Interviewer: The target is a (2Fe-2S) ferredoxin domain-containing protein from Clostridia. Its site combines helical surfaces, both charged and nonpolar, with a neighboring strand.

Target sequence: MRSLEELKAIKEKAEKTISVRENTGASTITVAMGTCGISNGAREVLTAVIEELNTRGLANIHVTQTGCPGLCHKEPIVTVTVPGKNPYMYGKVTPENVKKIIVQHIVNNQPVTEWLVNLEE

Starting 68-residue minibinder: SEDEEFEEVLEALLVILQAAREDEEELEEFFEHMDFYMEEFEDEEARRELRRLRRVGERIRRRLRRRR

This is the structural model for those sequences.
């Protein structure tokens, strides 16, 4: 029997699986999925991340979600964390931008500096 | 409301797909729930969103089967 409560329980189990993977020391892509982000297309961005990682066979890159970061007018926000380095936060990300972020930042280890959220905002 | 239920379903399916990226058994569970909920919503926009997500799952399944 299928129910929304059953689906939510499966979702919670999946969230624990994702959280355990973050402890493996691999690079992580985090998409902000607060209400503002979703209104600005964050769900489509997350889907594009999953799809591009699959296309490139990048099984060792973790994908996670986070709540609203308090930066609604800069959403969708994607944060890339490479082990041993500070996180890099990208703003106003589109599904089309995801490919370049993955290739340039994760594969080639060169952040896409023109899309980073600026501290002098 | 039905809009709230759809959002909860879509969110849950997306999280489940994230977890199933490298696990064929979990991916088959994703498809079982996806197919059930595609029948539960009549709204065309909702169905289109679910179908798009389902296609991503299908691409993942193809890759996992090739790697075996």
């Amino acid at each position: 029997m299928r129910s929304l409560e059953e689906l939510k329980a499966i979702k919670e189990k999946a969230e624990k699986t994702i959280s355990v993977r973050e402890n493996t020391g691999a690079s992580t892509i985090t998409v902000a999925m607060g209400t503002c982000g979703i209104s600005n297309g964050a769900r489509e961005v997350l889907t594009a991340v999953i799809e591009e990682l699959n296309t490139r066979g990048l099984a060792n890159i973790h994908v996670t979600q986070t709540g609203c970061p308090g930066l609604c007018h800069k959403e969708p926000i994607v944060t890339v964390t490479v082990p041993g380095k500070n996180p890099y936060m990208y703003g106003k990300v589109t599904p089309e931008n995801v490919k370049k972020i993955i290739v340039q930042h994760i594969v080639n280890n060169q952040p896409v500096t023109e899309w980073l959220v600026n501290l002098e905002e | 409301s039905e809009d709230e239920e759809f959002e909860e379903v879509l969110e849950a399916l997306l999280v489940i797909l994230q977890a199933a990226r490298e696990d064929e058994e979990e991916l088959e569970e994703f498809f079982e729930h996806m197919d059930f909920y595609m029948e539960e919503f009549e709204d065309e926009e909702a169905r289109r969103e679910l179908r798009r997500l389902r296609r991503v799952g299908e691409r993942i399944r193809r890759r996992l089967r090739r790697r075996r």

How does the binder sit?

Designer: Its first helix spans the site, its second lies by the target's amino-terminal end, and its third meets target Glu51 and Asn54. All structures and binding effects here are computed, with no experimental test.

Interviewer: What comes of the first trial, phenylalanine in place of Tyr37 in the binder's second helix?

Designer: Predicted binding is about the same, so tyrosine stays. Both rings touch target Leu7, and the lost hydrogen bonds to the target backbone at Ser3 and Leu4 seem dispensable.

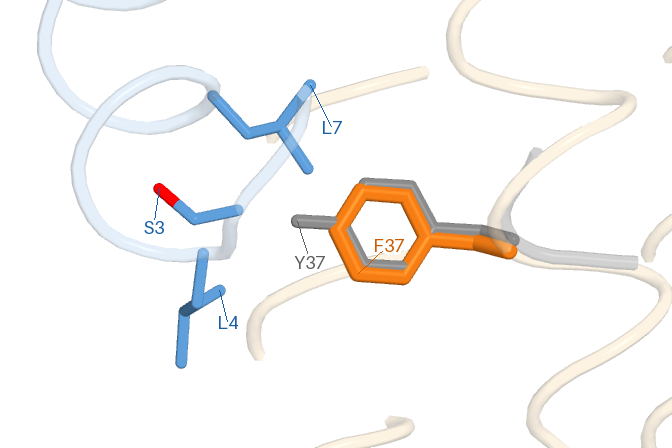
Phenylalanine (orange) in place of Tyr37 (gray), with target Ser3, Leu4 and Leu7 (blue). Dashes in these pictures mark polar contacts in a single prediction; some don't hold up in repeat predictions, and the text doesn't count them.

Interviewer: And methionine in place of Gln18, in the first helix?

Designer: It is predicted to bind better and is kept. Glutamine hydrogen-bonds to target Gln65 and the Val63 backbone. Methionine gives up those bonds but retains packing against target Ile18, Ile50 and Val63, adding Leu46, Thr64 and Gln65. A flexible, nonpolar chain probably suits this largely hydrophobic patch.

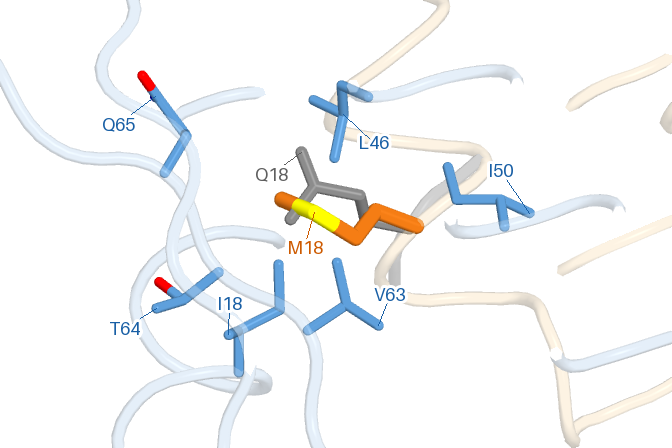
Methionine in place of Gln18, with target Ile18, Leu46, Ile50 and Val63.

Interviewer: What about histidine in place of Glu22, tyrosine in place of Phe36 and glutamine in place of Arg68?

Designer: The trio underperforms in silico and is dropped. Loop residue His22 adds contact with target Arg21, Tyr36 hydrogen-bonds to the target's Arg2 backbone, and position 68 has no lasting partner. The binder's own Arg21 loses packing against target Leu53 and Val63, a possible cost that no single mutation can be blamed for.

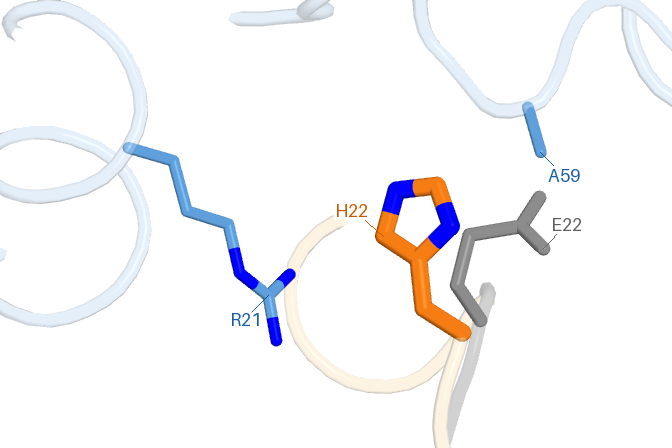
Histidine in place of Glu22, with target Arg21 and Ala59.

Interviewer: In the third helix, how does alanine in place of Arg63 fare?

Designer: It is less likely to bind, by the model, so arginine stays. Arginine lies against target Asn54 and hydrogen-bonds to its side chain and backbone. Alanine only grazes that spot, apparently too short to hold it.

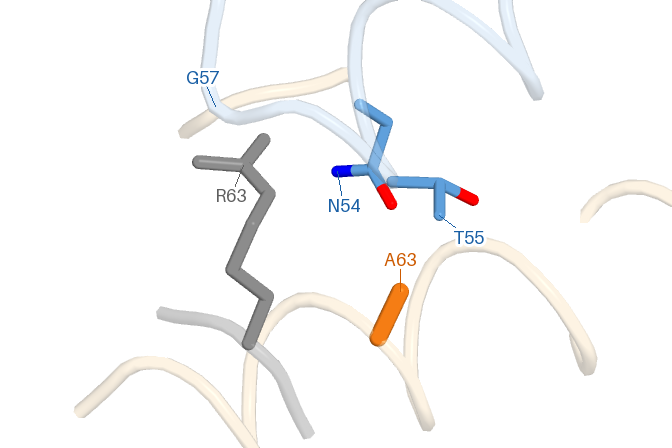
Alanine in place of Arg63, with target Asn54 and Thr55.

Interviewer: And methionine in place of Ile16, in the first helix?

Designer: The prediction hardly moves, and isoleucine remains. Either nonpolar side chain rests against target Ile10.

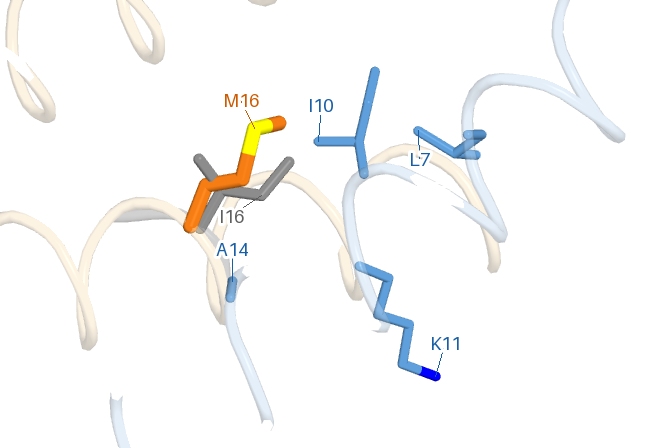
Methionine in place of Ile16, with target Leu7, Ile10 and Lys11.

Interviewer: What does aspartate in place of Glu11 do on that helix?

Designer: It outperforms the best design so far in silico and is carried forward with Met18. The charge is unchanged, but the salt bridge switches from target Lys11 to Arg43. Being one carbon shorter may position the acid well for that arginine.

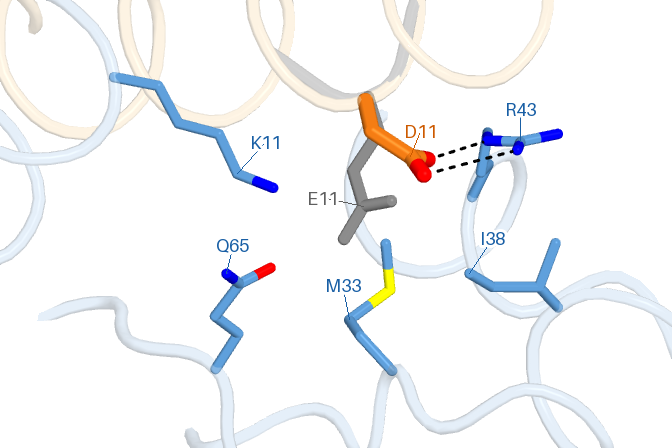
Aspartate in place of Glu11, with target Lys11 and Arg43.

Interviewer: Next door, methionine in place of Leu10?

Designer: The two are about level in silico, so leucine stays. Both lean on target Arg43, and methionine finds no additional partner.

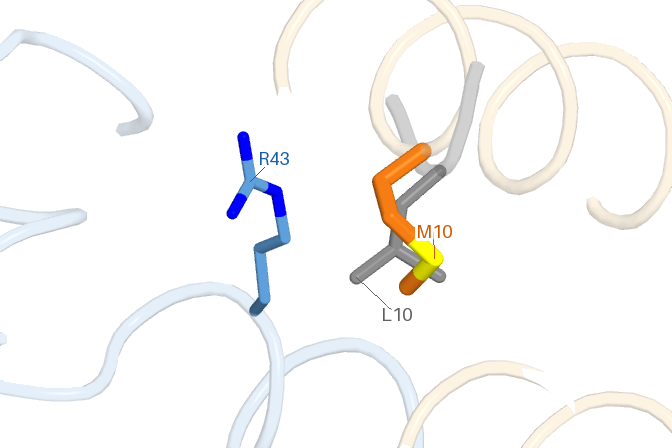
Methionine in place of Leu10, with target Arg43.

Interviewer: How about tyrosine in place of Ala12, with glutamate in place of both Val15 and Arg63?

Designer: That design is predicted to bind worse and is set aside. On the first helix, Tyr12 adds contact with target Lys8, while the new Glu15 hydrogen-bonds to target Gln65 but approaches the target's own Glu15. Binder Glu63 lacks arginine's hydrogen bond to target Asn54. Charge repulsion and the missing bond could both contribute.

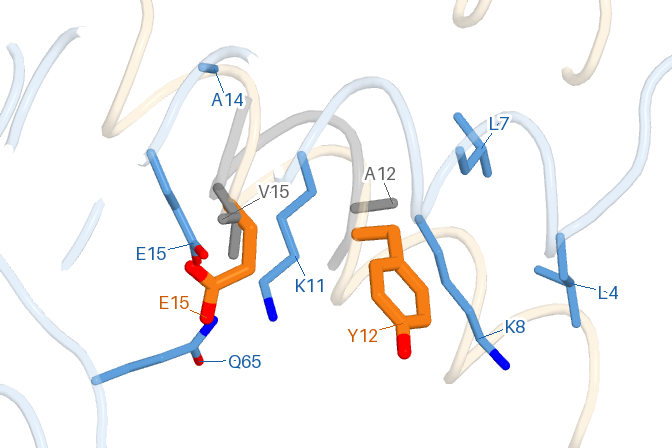
Glutamate in place of Val15 and tyrosine in place of Ala12, with target Lys8, Lys11, Glu15 and Gln65.

Interviewer: And glutamine in place of His33, in the second helix?

Designer: Modeled binding is essentially unchanged, and histidine stays. Glutamine still covers target Leu7 and Ile10, and losing contact with target Arg2 appears tolerable.

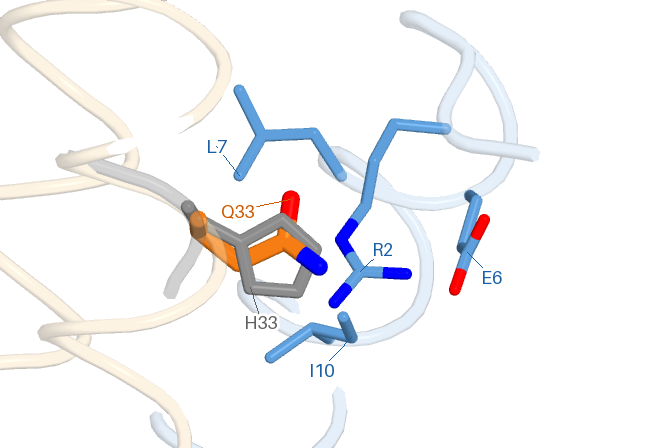
Glutamine in place of His33, with target Arg2, Leu7 and Ile10.

Interviewer: What follows from aspartate in place of His33, arginine in place of Val56 and serine in place of Arg63?

Designer: Predicted binding is far worse, so none is kept. Asp33 and Arg56 form salt bridges with target Arg2 and Glu51, respectively. However, position 33 no longer covers target Leu7 and Ile10, and Ser63 hydrogen-bonds to target Asn54 without packing against it. The lost packing may outweigh the new charge pairs.

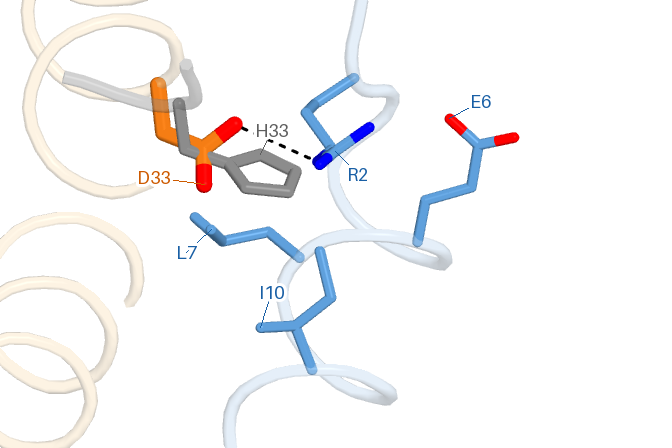
Aspartate in place of His33, with target Arg2, Leu7 and Ile10.

Interviewer: What about phenylalanine in place of Arg59, in the third helix?

Designer: It underperforms in silico and is dropped. The backbone hydrogen bond to target Asn54 survives, but the salt bridge to target Glu51 gives way to contact with the ring. A bulky nonpolar group may be a poor neighbor for that acid.

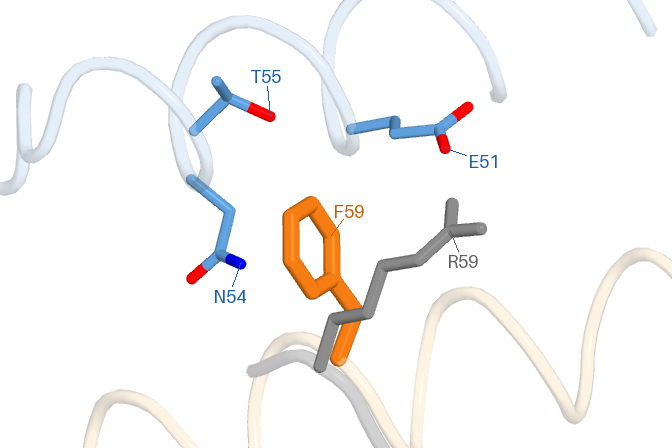
Phenylalanine in place of Arg59, with target Glu51 and Asn54.

Interviewer: One turn earlier, tyrosine in place of Val56?

Designer: By the model, this is far less likely to bind, so valine stays. Tyrosine keeps contact with target Glu51 and adds Thr47, while binder Arg21 loses target Val63 and binder Tyr37 loses its bond to target Leu4. The large ring may shift how the binder sits.

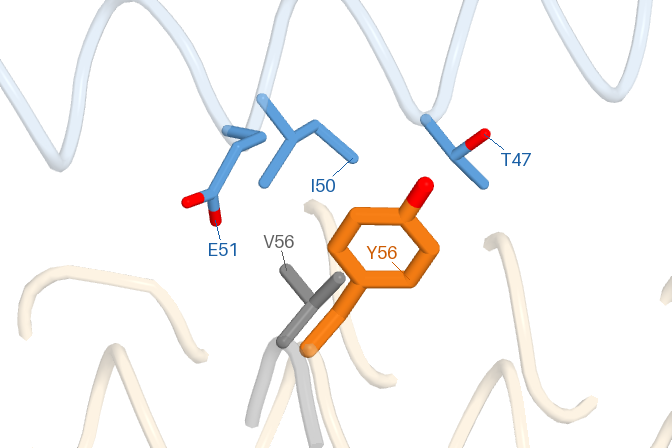
Tyrosine in place of Val56, with target Thr47, Ile50 and Glu51.

Interviewer: How do glutamate in place of Asp11, phenylalanine in place of Tyr37 and lysine in place of Arg63 fare together?

Designer: They underperform by a wide margin in silico and are discarded. Position 11 returns from target Arg43 to Lys11, Phe37 cannot make tyrosine's hydrogen bonds, and Lys63 bonds to the target backbone instead of the Asn54 side chain. Undoing the aspartate gain plausibly explains part of the drop.

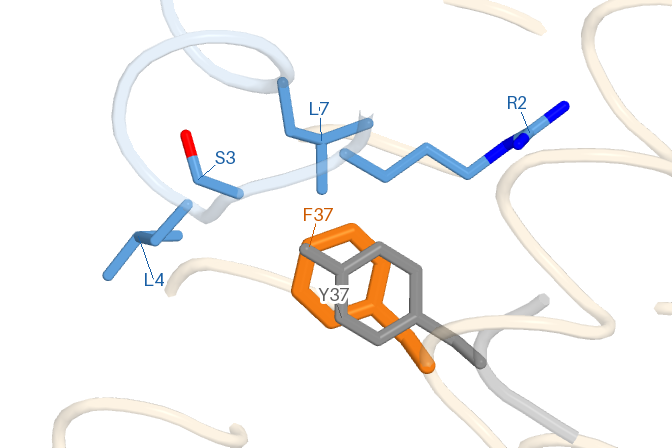
Phenylalanine in place of Tyr37, with target Ser3, Leu4 and Leu7.

Interviewer: And lysine in place of Arg63 alone?

Designer: It is predicted to bind worse, so arginine remains. Lysine trades the hydrogen bond to the target's Asn54 side chain for backbone bonds at Asn54 and Thr55. Positive charge alone seems insufficient, and arginine's broad, flat tip may matter.

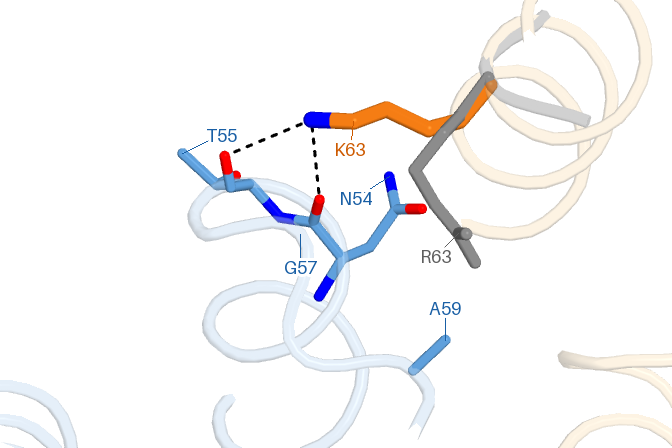
Lysine in place of Arg63, with target Asn54 and Thr55.

Interviewer: Back on the first helix, histidine in place of Val15?

Designer: The model makes it less likely to bind, and valine stays. Histidine keeps contact with target Lys11 and adds hydrogen bonds to target Glu15 and Gln65. But binder Asp11 switches from target Arg43 to Lys11, which may cost more than those bonds repay.

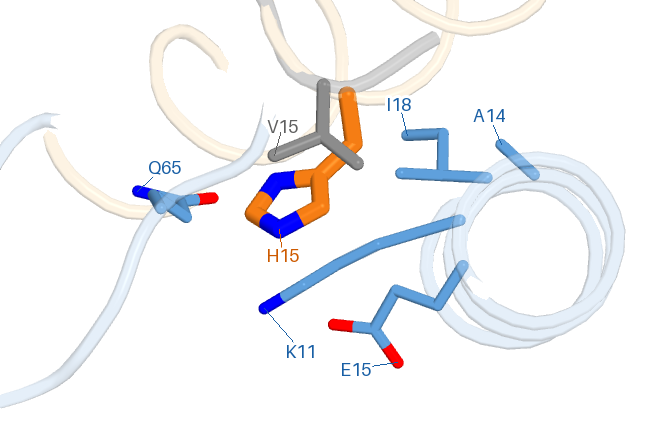
Histidine in place of Val15, with target Lys11, Glu15 and Gln65.

Interviewer: What of leucine in place of Glu29, methionine in place of Ala46 and alanine in place of Arg59?

Designer: Together they outperform the best design so far in silico, and all are kept. On the second helix, Leu29 settles against target Ile10, which glutamate only brushes. On the third, Met46 has no lasting target contact, and Ala59 gives up the salt bridge to target Glu51 while keeping its backbone bond to Asn54. Better nonpolar coverage is a plausible reason, though no mutation is isolated.

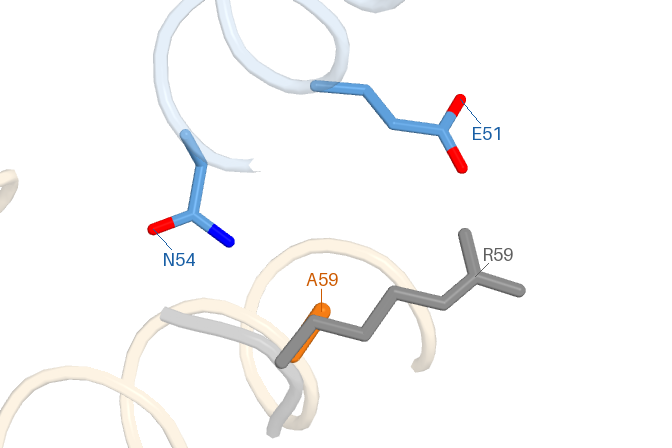
Alanine in place of Arg59, with target Glu51 and Asn54.

Interviewer: And arginine in place of Leu13, phenylalanine in place of Leu29 and histidine in place of Arg63?

Designer: This combination is predicted to bind far worse and is dropped. Position 13, on the first helix, still only skims target Leu7, and Phe29 still covers target Ile10. His63 touches target Asn54 and Gly57 but lacks arginine's hydrogen bond, one possible cause among the three changes.

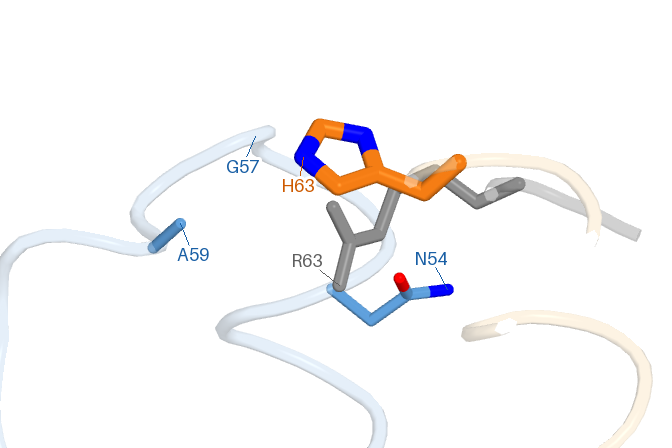
Histidine in place of Arg63, with target Asn54 and Gly57.

Interviewer: What happens with methionine in place of Arg63?

Designer: It underperforms heavily in silico, so arginine stays. Methionine lies against target Asn54 without hydrogen-bonding to it, suggesting that a long chain is not enough without the polar tip.

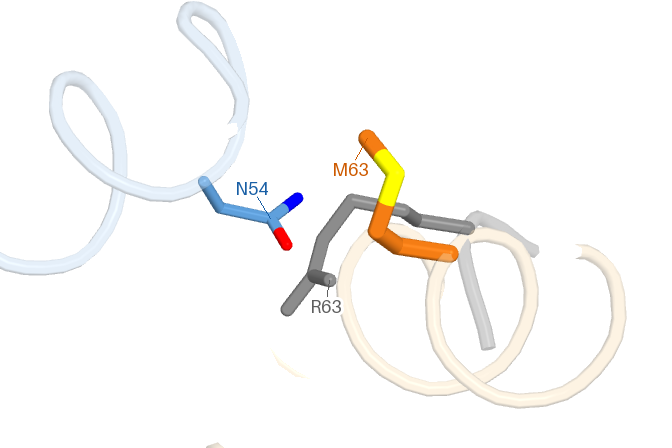
Methionine in place of Arg63, with target Asn54.

Interviewer: And phenylalanine in place of Glu26, in the second helix?

Designer: Predicted binding is about equal, and glutamate remains. Where glutamate hardly reaches target Lys13, the ring meets target Ile10, Lys13, Ala14 and Thr17. The contacts do not explain why this brings no gain.

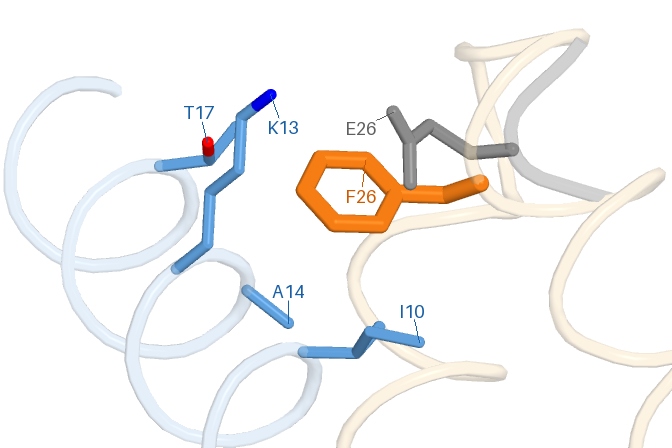
Phenylalanine in place of Glu26, with target Ile10, Lys13, Ala14 and Thr17.

Interviewer: Which design is best overall?

Designer: The one carrying Asp11, Met18, Leu29, Met46 and Ala59. It is predicted to bind far better than the start, with a confidently modeled interface.

Final sequence: SEDEEFEEVLDALLVILMAAREDEEELELFFEHMDFYMEEFEDEEMRRELRRLRRVGEAIRRRLRRRR

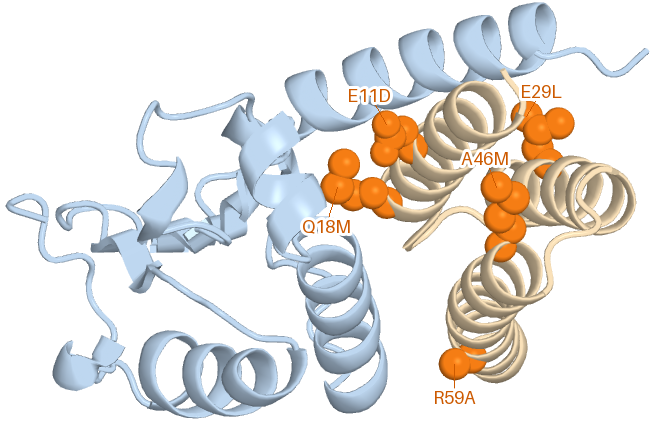
The final complex, with the target pale blue, the binder pale orange and side chains that differ from the start as orange spheres.

Interviewer: What does this target want from a binder?

Designer: The predictions favor flexible, nonpolar methionine at binder position 18 against target Leu46, Ile50 and Val63, a short acid at 11 paired with target Arg43, and arginine at 63 both packing against and hydrogen-bonding to target Asn54. Covering target Leu7 and Ile10 also looks useful, although binder Leu29 is supported only alongside Met46 and Ala59.

They disfavor replacing binder Arg63, or introducing histidine at 15, tyrosine at 56 or phenylalanine at 59, where compact valine, valine and alanine serve in the best design. Extra contacts alone do not ensure better predicted binding, especially when existing ones are lost.